Designing an antibody against a peptidyl-prolyl isomerase

The target is peptidyl-prolyl cis-trans isomerase from Leyella lascolaii: MNRKEVYRRQNESFMARMADGEGVRELEGGVLYKVLAEGSGSVVAGPRSIVTVHYTGTLVSGTVFDDSRVRPCPEAFRVDTLIEGLRTALCHMRSGDRWQVFVPWQKGYGRKASGDIPGCSALVFDIELINVE

The starting antibody Fv, numbered sequentially along each chain, is: VH: DVQLQESGPSLVKPSQTLSLTCSVTGDSITRNYWSWIRKFPGNRLEYMGYVLVGGDSLYNPSLKSRISITRDTSKNQYYLDLNSVTTEDTATYYCANLPLQYWGQGTLVTVSA VL: DIVLTQSPATLSVTPGNSVSLSCRASQSVGSSLHWYQQKSHESPRLLIKAASTRMSGIPSRFSGSGSGTDFTLSINSVETEDFGMYFCQQSFFYPTTFGGGTKLEIK

The two are predicted to dock like this:
């Protein structure tokens, strides 16, 4: 089995393992989440919403590929500009929610490497939704 | 900065459970991933597994049936339980973050009758 | 599991001389290869991450190179404080694995 197939299978096995985790729930497209903290907001983001978030993104190995928390301010994004897995999760979150989100590679960056993210990577986010506009 | 320290017994009898605690200061254990590693006599290092931010764990398949890594967020501690130990489990046990940058000092655990 | 083979097992050197330590992976790990120093009765210290990125506070005499399966840690002008064990670690495949180590000792 070649290197890419081994890596892909390990990332798919990771997703399968996390799906069996306590408190882990499934969204569209195989996106998984676990609630780390519940917010008190009532507003839910849509695809055209601007969200203000703090997040840390990691590979299965624990390697951090992006981390807003090392910067002085939260990040603002239009939801529809984000990878599909994050769009799915954010449209189910309320202001004040902090979730651990598991994104299957098909809903992340796909088969093609993206910067330091190898192709077929599952992505793990610790994401806090601060505000929805 | 982040500091880790292992604690637990230095002697465990065969067939018993080896239980260790890692105490973390300078960071919340809910904001990182945390690992156990052991070093055998003869300098062989073995990665044992980790606990994620959400509290789920992933283990080295070689240890899957015997290992449990858990945490207590109120104490800022995480734990190693290794069941049914034998003399082959004698090693220095380390706790560490991911990506293995901050390590505890290590604690030698001897498994002997 | 990915096997990392370090050579030589022991390297005797006179301080002031330069050395190279080898780590060879059984499959390509890209650049996900890291180097540690461990002195007697101490915990491992991360020297080089991602094949070639020196960690903050590590002297510039340490450098890493390579990708794929073949990696080298170089120490220019070895100092007495550099003696000890050196380990490589890959983090591309799970579980992460370590090499068997190279002992750097005074000649």
């Amino acid at each position: 089995m070649n290197r890419k197939e081994v890596y892909r299978r390990q990332n798919e096995s990771f997703m399968a393992r996390m799906a069996d985790g306590e408190g882990v729930r499934e969204l569209e497209g195989g996106v998984l989440y676990k609630v780390l903290a519940e917010g008190s907001g009532s507003v839910v983001a849509g695809p055209r919403s601007i969200v203000t978030v703090h997040y840390t993104g990691t590979l299965v190995s624990g390697t951090v590929f992006d981390d807003s928390r090392v910067r002085p301010c939260p990040e603002a994004f239009r939801v529809d500009t984000l990878i599909e897995g994050l769009r799915t999760a954010l449209c189910h979150m309320r202001s004040g929610d902090r979730w651990q989100v598991f994104v299957p590679w098909q809903k992340g960056y796909g088969r093609k490497a993206s910067g330091d993210i190898p192709g077929c990577s599952a992505l793990v986010f610790d994401i806090e939704l601060i505000n929805v506009e | 900065d982040v500091q880790l320290q292992e604690s637990g017994p230095s002697l465990v009898k065969p067939s018993q459970t080896l239980s260790l605690t890692c105490s973390v200061t300078g960071d919340s254990i809910t904001r990182n991933y945390w690992s156990w590693i052991r070093k055998f006599p003869g300098n062989r290092l073995e990665y044992m597994g980790y606990v994620l931010v959400g509290g789920d764990s992933l283990y080295n398949p070689s240890l899957k049936s015997r290992i449990s890594i858990t945490r207590d967020t109120s104490k800022n501690q995480y734990y190693l339980d290794l069941n049914s130990v034998t003399t082959e489990d004698t090693a220095t046990y380390y706790c560490a973050n991911l990506p293995l940058q901050y390590w505890g000092q290590g604690t030698l655990v001897t498994v002997s009758a | 599991d990915i096997v990392l083979t370090q050579s030589p097992a022991t390297l005797s050197v006179t301080p002031g001389n330069s050395v190279s330590l080898s780590c060879r992976a059984s499959q390509s790990v890209g650049s996900s290869l890291h180097w540690y120093q461990q002195k007697s009765h101490e915990s491992p210290r991360l020297l080089i991450k991602a094949a070639s990125t020196r960690m903050s506070g590590i002297p510039s005499r340490f450098s890493g190179s390579g990708s794929g399966t073949d990696f080298t840690l170089s120490i220019n002008s070895v100092e007495t404080e550099d003696f000890g064990m050196y380990f490589c670690q890959q983090s591309f495949f799970y579980p992460t694995t370590f090499g068997g180590g190279t002992k750097l000792e005074i000649k």

Nothing here is measured in an assay; all structures and effects on binding are a model's predictions.

What happens when heavy Y33A and light Y94Q enter the starting design, our first template? The design ranks far lower. In the template, heavy Tyr33 hydrogen-bonds to target Thr58 and rests against it and Gly62, while the light Tyr94 backbone bonds to target Gln10. The variant cannot be placed reliably, so its contacts are unknown.

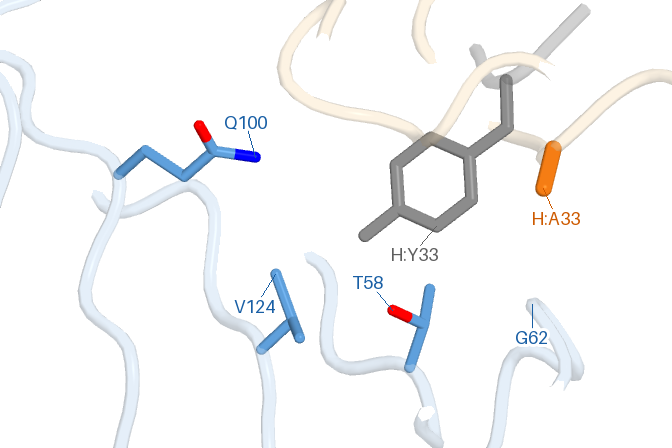
Heavy Y33A near target Thr58 and Gly62, with the old side chain gray, the new one orange and the target's residues blue. Here and below, any dashes link polar atoms that lie close in one sampled model; some don't hold up in repeat predictions, and the text doesn't count them.

How do heavy L52F and light Y94E fare? They are predicted to destabilize the complex greatly. Heavy Leu52, which lies against target Phe14, becomes bulkier, and a charge arrives near target Gln10. Either might disturb the fit, but no dependable structure emerges to tell.

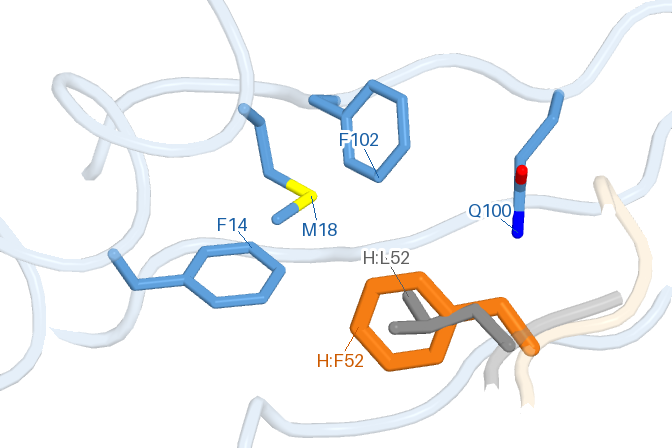
Heavy L52F beside target Phe14, Met18 and Phe102.

Does light F92Y make a difference? It ranks about the same, and the template stays. Both rings lie against target Tyr7 and Pro118, but tyrosine exchanges packing against target Arg3 for a hydrogen bond to it, apparently an even trade.

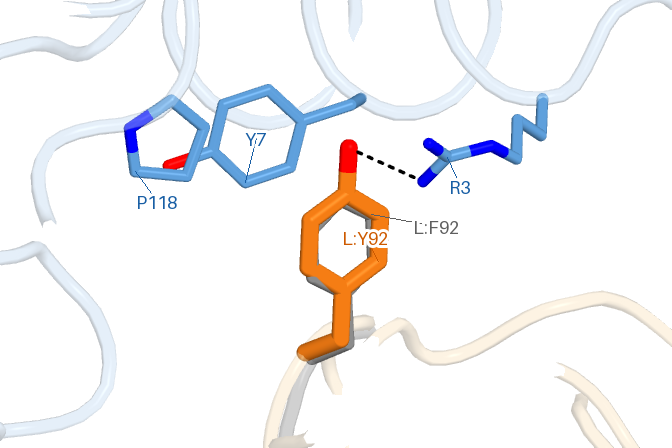
Light F92Y with target Arg3, Tyr7 and Pro118.

What about heavy Y33I with light S28E? This design ranks higher and becomes the template. Heavy Ile33 loses the hydrogen bond to target Thr58 and only grazes that residue and Gly62. Light Glu28 keeps the backbone bond to target Arg3 but loses serine's packing there. These contacts do not explain the gain. An acid near arginine may help, although no salt bridge appears and neither substitution is tested alone.

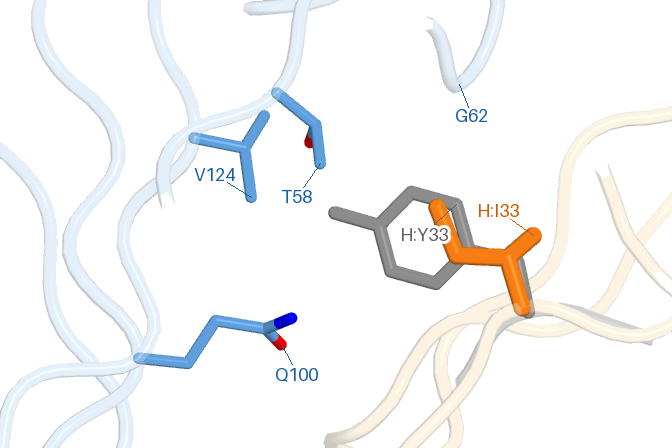
Heavy Y33I near target Thr58 and Gly62.

Where do heavy L52N and D56W lead? They are predicted to diminish binding sharply, and the binder's position becomes uncertain. In the new template, heavy Leu52 meets target Phe14 and Phe102, while heavy Asp56 touches target Met18 and forms a salt bridge with Lys34. Polar asparagine may suit the aromatic patch poorly, or tryptophan may be too large.

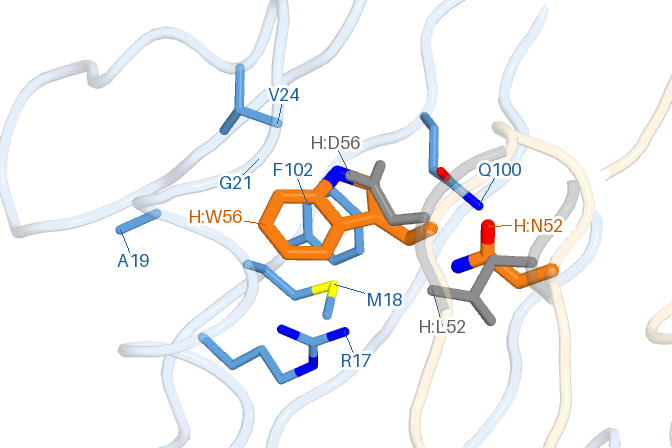
Heavy D56W and L52N overlaid on the template's pose, near target Met18, Gly21 and Phe102.

What follows from light F92L and F93R? The design ranks much lower, with no trustworthy placement. Between them, the two phenylalanines cover target Arg3, Val6, Tyr7 and Pro118. Losing both rings probably costs packing, and the new arginine may repel target Arg3.

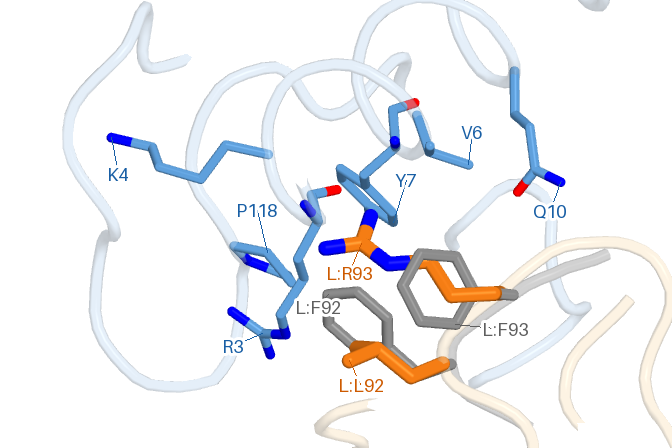
Light F93R and F92L overlaid on the template's pose, near target Arg3, Val6 and Tyr7.

How does the complex respond to heavy T30D and L52S? The pair is predicted to destabilize it severely. The heavy Thr30 backbone bonds to target Arg98, as aspartate's could in principle, whereas serine seems too small and polar to replace leucine against target Phe14 and Phe102. Without a reliable structure, the cause stays open.

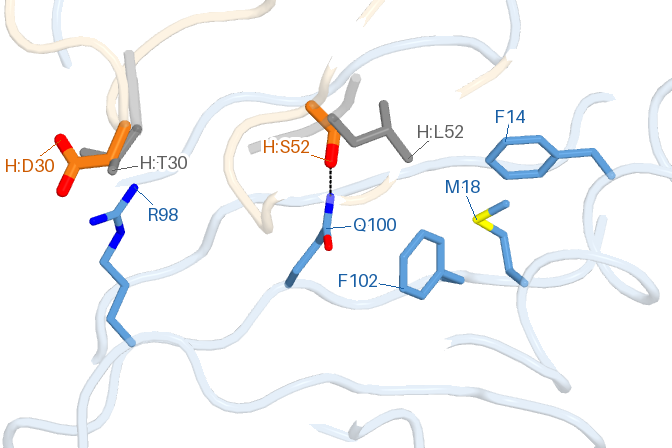
Heavy L52S and T30D with target Phe14, Arg98 and Phe102.

What if heavy D56V accompanies the reversion light E28S? The result ranks far lower, and its contacts cannot be assigned. Valine cannot keep aspartate's salt bridge to target Lys34, and serine removes the negative charge near target Arg3. The two effects cannot be separated.

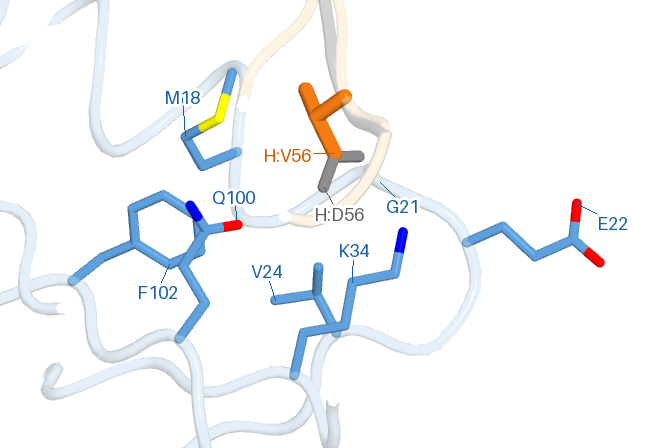
Heavy D56V overlaid on the template's pose, near target Met18, Lys34 and Phe102.

What does heavy V53P do alone? Predicted binding is essentially unchanged, so the template keeps valine. Both residues only brush target Leu36, Arg98, Gln100 and Asp126, which may explain the tolerance. Heavy Leu52 loses its contact with target Phe14 at no evident cost.

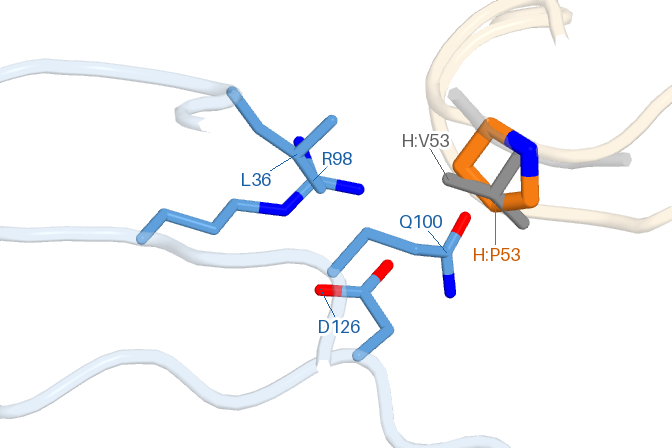
Heavy V53P facing target Leu36, Arg98, Gln100 and Asp126.

How do heavy R31N and L98F compare with the template? They rank far lower, with no settled binding geometry. Asparagine removes a positive charge close to target Arg69 and Arg98, which looks helpful. However, heavy Leu98 already skims target Ser61 and Gly62, and a ring may not fit there. Either substitution could be responsible.

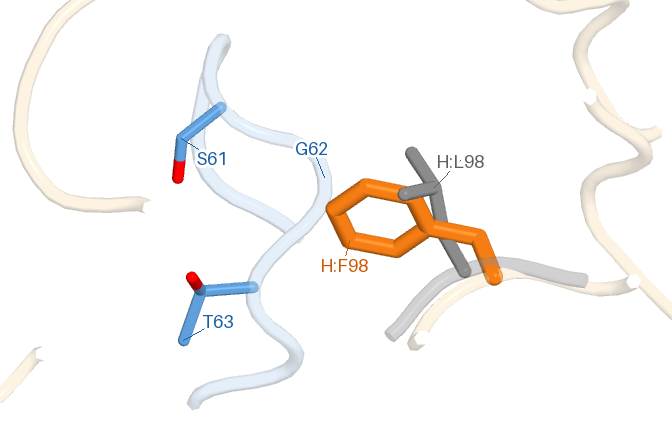
Heavy L98F beside target Ser61, Gly62 and Thr63.

What comes of light E28V with light Y94D? Together they are predicted to diminish binding greatly. The template's residues bond through their backbones to target Arg3 and Gln10, respectively. Such bonds need no particular side chain, and the variant has no reliable structure, so the contacts leave this loss unexplained.

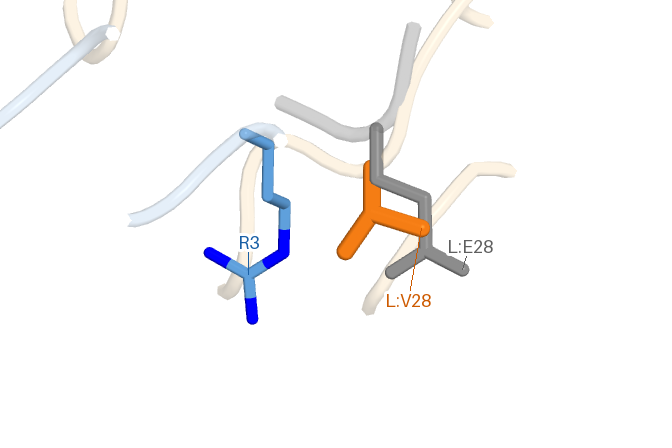
Light E28V next to target Arg3.

What is the effect of light F92G? On its own, it is predicted to destabilize the complex strongly. Phenylalanine nestles against target Arg3, Tyr7 and Pro118, whereas glycine scarcely reaches Tyr7, and light Phe93 also loses target Val6. New contacts from light Gln27 to target Arg3 and from light Ser91 to target Thr63 do not compensate. Since tyrosine is tolerated, the aromatic ring seems to be what matters.

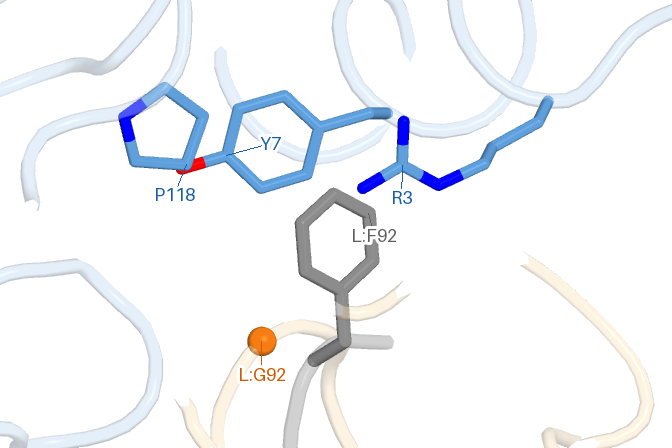
Light F92G with target Arg3, Tyr7 and Pro118.

Where does a design with heavy T30S and G54R land? It ranks much lower and cannot be positioned with confidence. Serine is a mild change near target Arg98. Heavy Gly54, however, brings its backbone close enough to bond with target Lys34 and Gln100, which may leave no room for arginine.

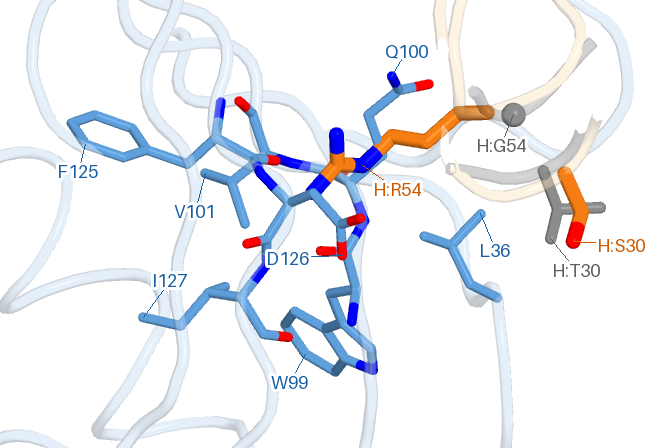
Heavy G54R and T30S overlaid on the template's pose, near target Leu36, Gln100 and Asp126.

And heavy L52R with light E28D? This design ranks far lower. Heavy Arg52 gives up target Phe14 and Phe102 to touch Val124 and hydrogen-bond with Thr58 and the backbones of Leu59 and Val60. Light Asp28 adds packing and a salt bridge to target Arg3, and heavy Asp56 gains a bond to target Gln100. Yet the backbone bonds from heavy Thr30 to target Arg98 and heavy Gly54 to target Gln100 vanish. The new polar contacts apparently do not repay what is lost.

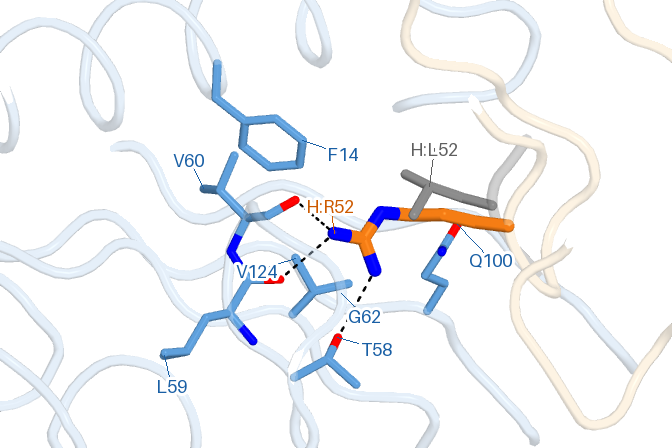
Heavy L52R among target Phe14, Thr58, Val60 and Val124.

How does heavy G54E do alongside light S91Y? The model predicts that they diminish binding greatly. In the template, the heavy Gly54 backbone bonds to target Lys34 and Gln100, and light Ser91 sits at the edge of target Ser61 and Thr63. Both small residues become much larger, so crowding at either site is plausible, but the variant's placement is too uncertain to show it.

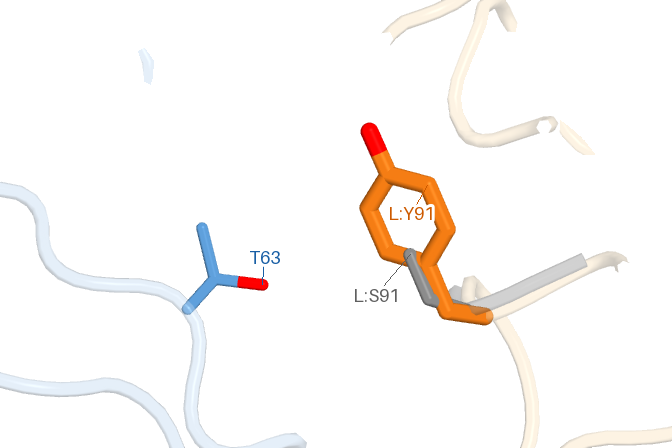
Light S91Y overlaid on the template's pose, near target Thr63.

What does heavy D56L bring? It is predicted to boost binding and joins the template. Leucine gives up the salt bridge to target Lys34, keeps Met18 and adds packing against Gly21 and Phe102, while heavy Leu52 loses target Phe14. This largely nonpolar patch seems to reward a well-fitting hydrophobic side chain over a charge. Valine and tryptophan may have the wrong shape, or may suffer from their companion substitutions.

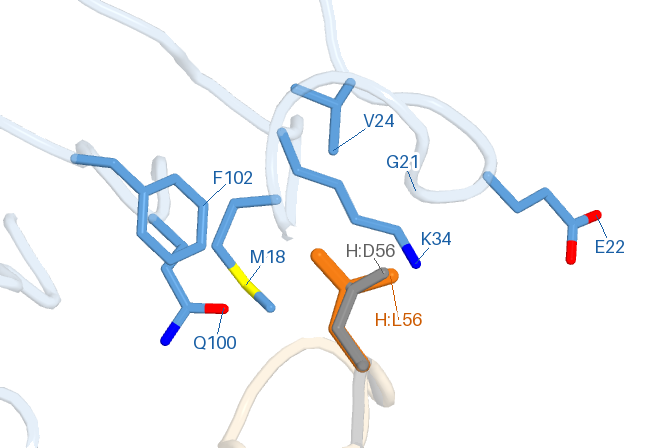
Heavy D56L with target Met18, Gly21, Lys34 and Phe102.

What happens when heavy I33L is paired with heavy V53P? The pair is predicted to stabilize the complex, and both enter the template. Like isoleucine, heavy Leu33 only grazes target Thr58 and Gly62, and heavy Pro53 brushes target Leu36, Arg98, Gln100 and Asp126 as valine does, so the contacts offer no explanation. Proline alone makes little difference in the earlier template, which hints that leucine or the combination is responsible.

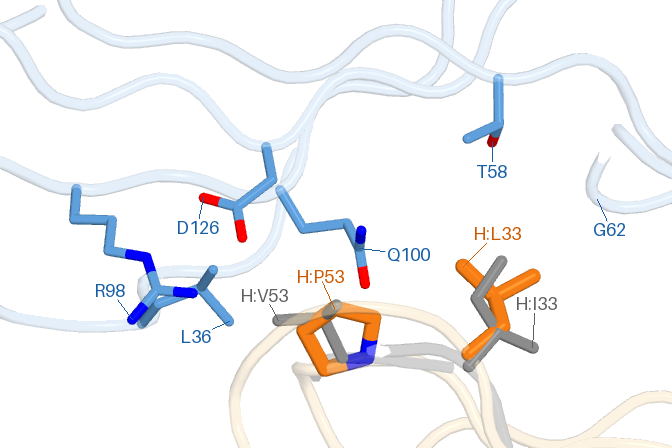
Heavy V53P and I33L near target Leu36, Thr58, Gly62 and Gln100.

This design is the best overall and ranks far higher than the start, with a confidently predicted interface. It carries heavy Y33L, V53P and D56L and light S28E: VH: DVQLQESGPSLVKPSQTLSLTCSVTGDSITRNLWSWIRKFPGNRLEYMGYVLPGGLSLYNPSLKSRISITRDTSKNQYYLDLNSVTTEDTATYYCANLPLQYWGQGTLVTVSA VL: DIVLTQSPATLSVTPGNSVSLSCRASQEVGSSLHWYQQKSHESPRLLIKAASTRMSGIPSRFSGSGSGTDFTLSINSVETEDFGMYFCQQSFFYPTTFGGGTKLEIK

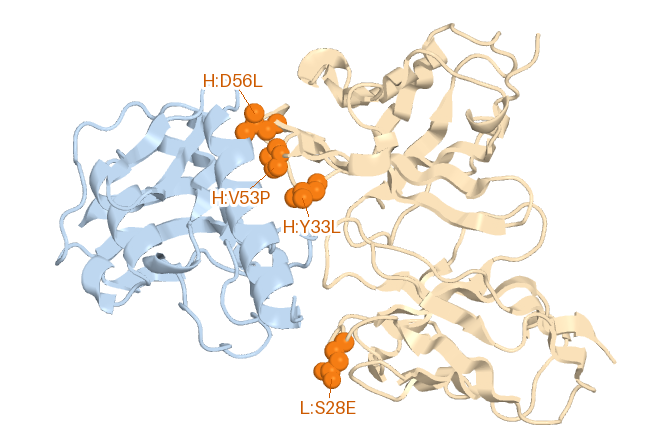
The whole final complex, with the target pale blue, the binder pale orange and the side chains that differ from the start as orange spheres.

Against this target, the predictions favor aromatic rings at light 92 and probably light 93, covering target Arg3, Val6, Tyr7 and Pro118. They favor leucines at heavy 52, 56 and 58 over the nonpolar surface around target Phe14, Met18 and Phe102, with the clearest evidence at heavy 56. Backbone hydrogen bonds from heavy Thr30 and Gly54 and light Glu28, Ser91 and Tyr94, plus a bond from heavy Tyr50 to target Val60, surround this packing. An aliphatic residue at heavy 33 and glutamate at light 28 seem worth keeping, though neither is tested alone. Avoid stripping the ring from light 92. Paired substitutions also argue, less firmly, against replacing heavy Leu52 or light Tyr94 and against adding bulk at heavy 54, heavy 98 or light 91.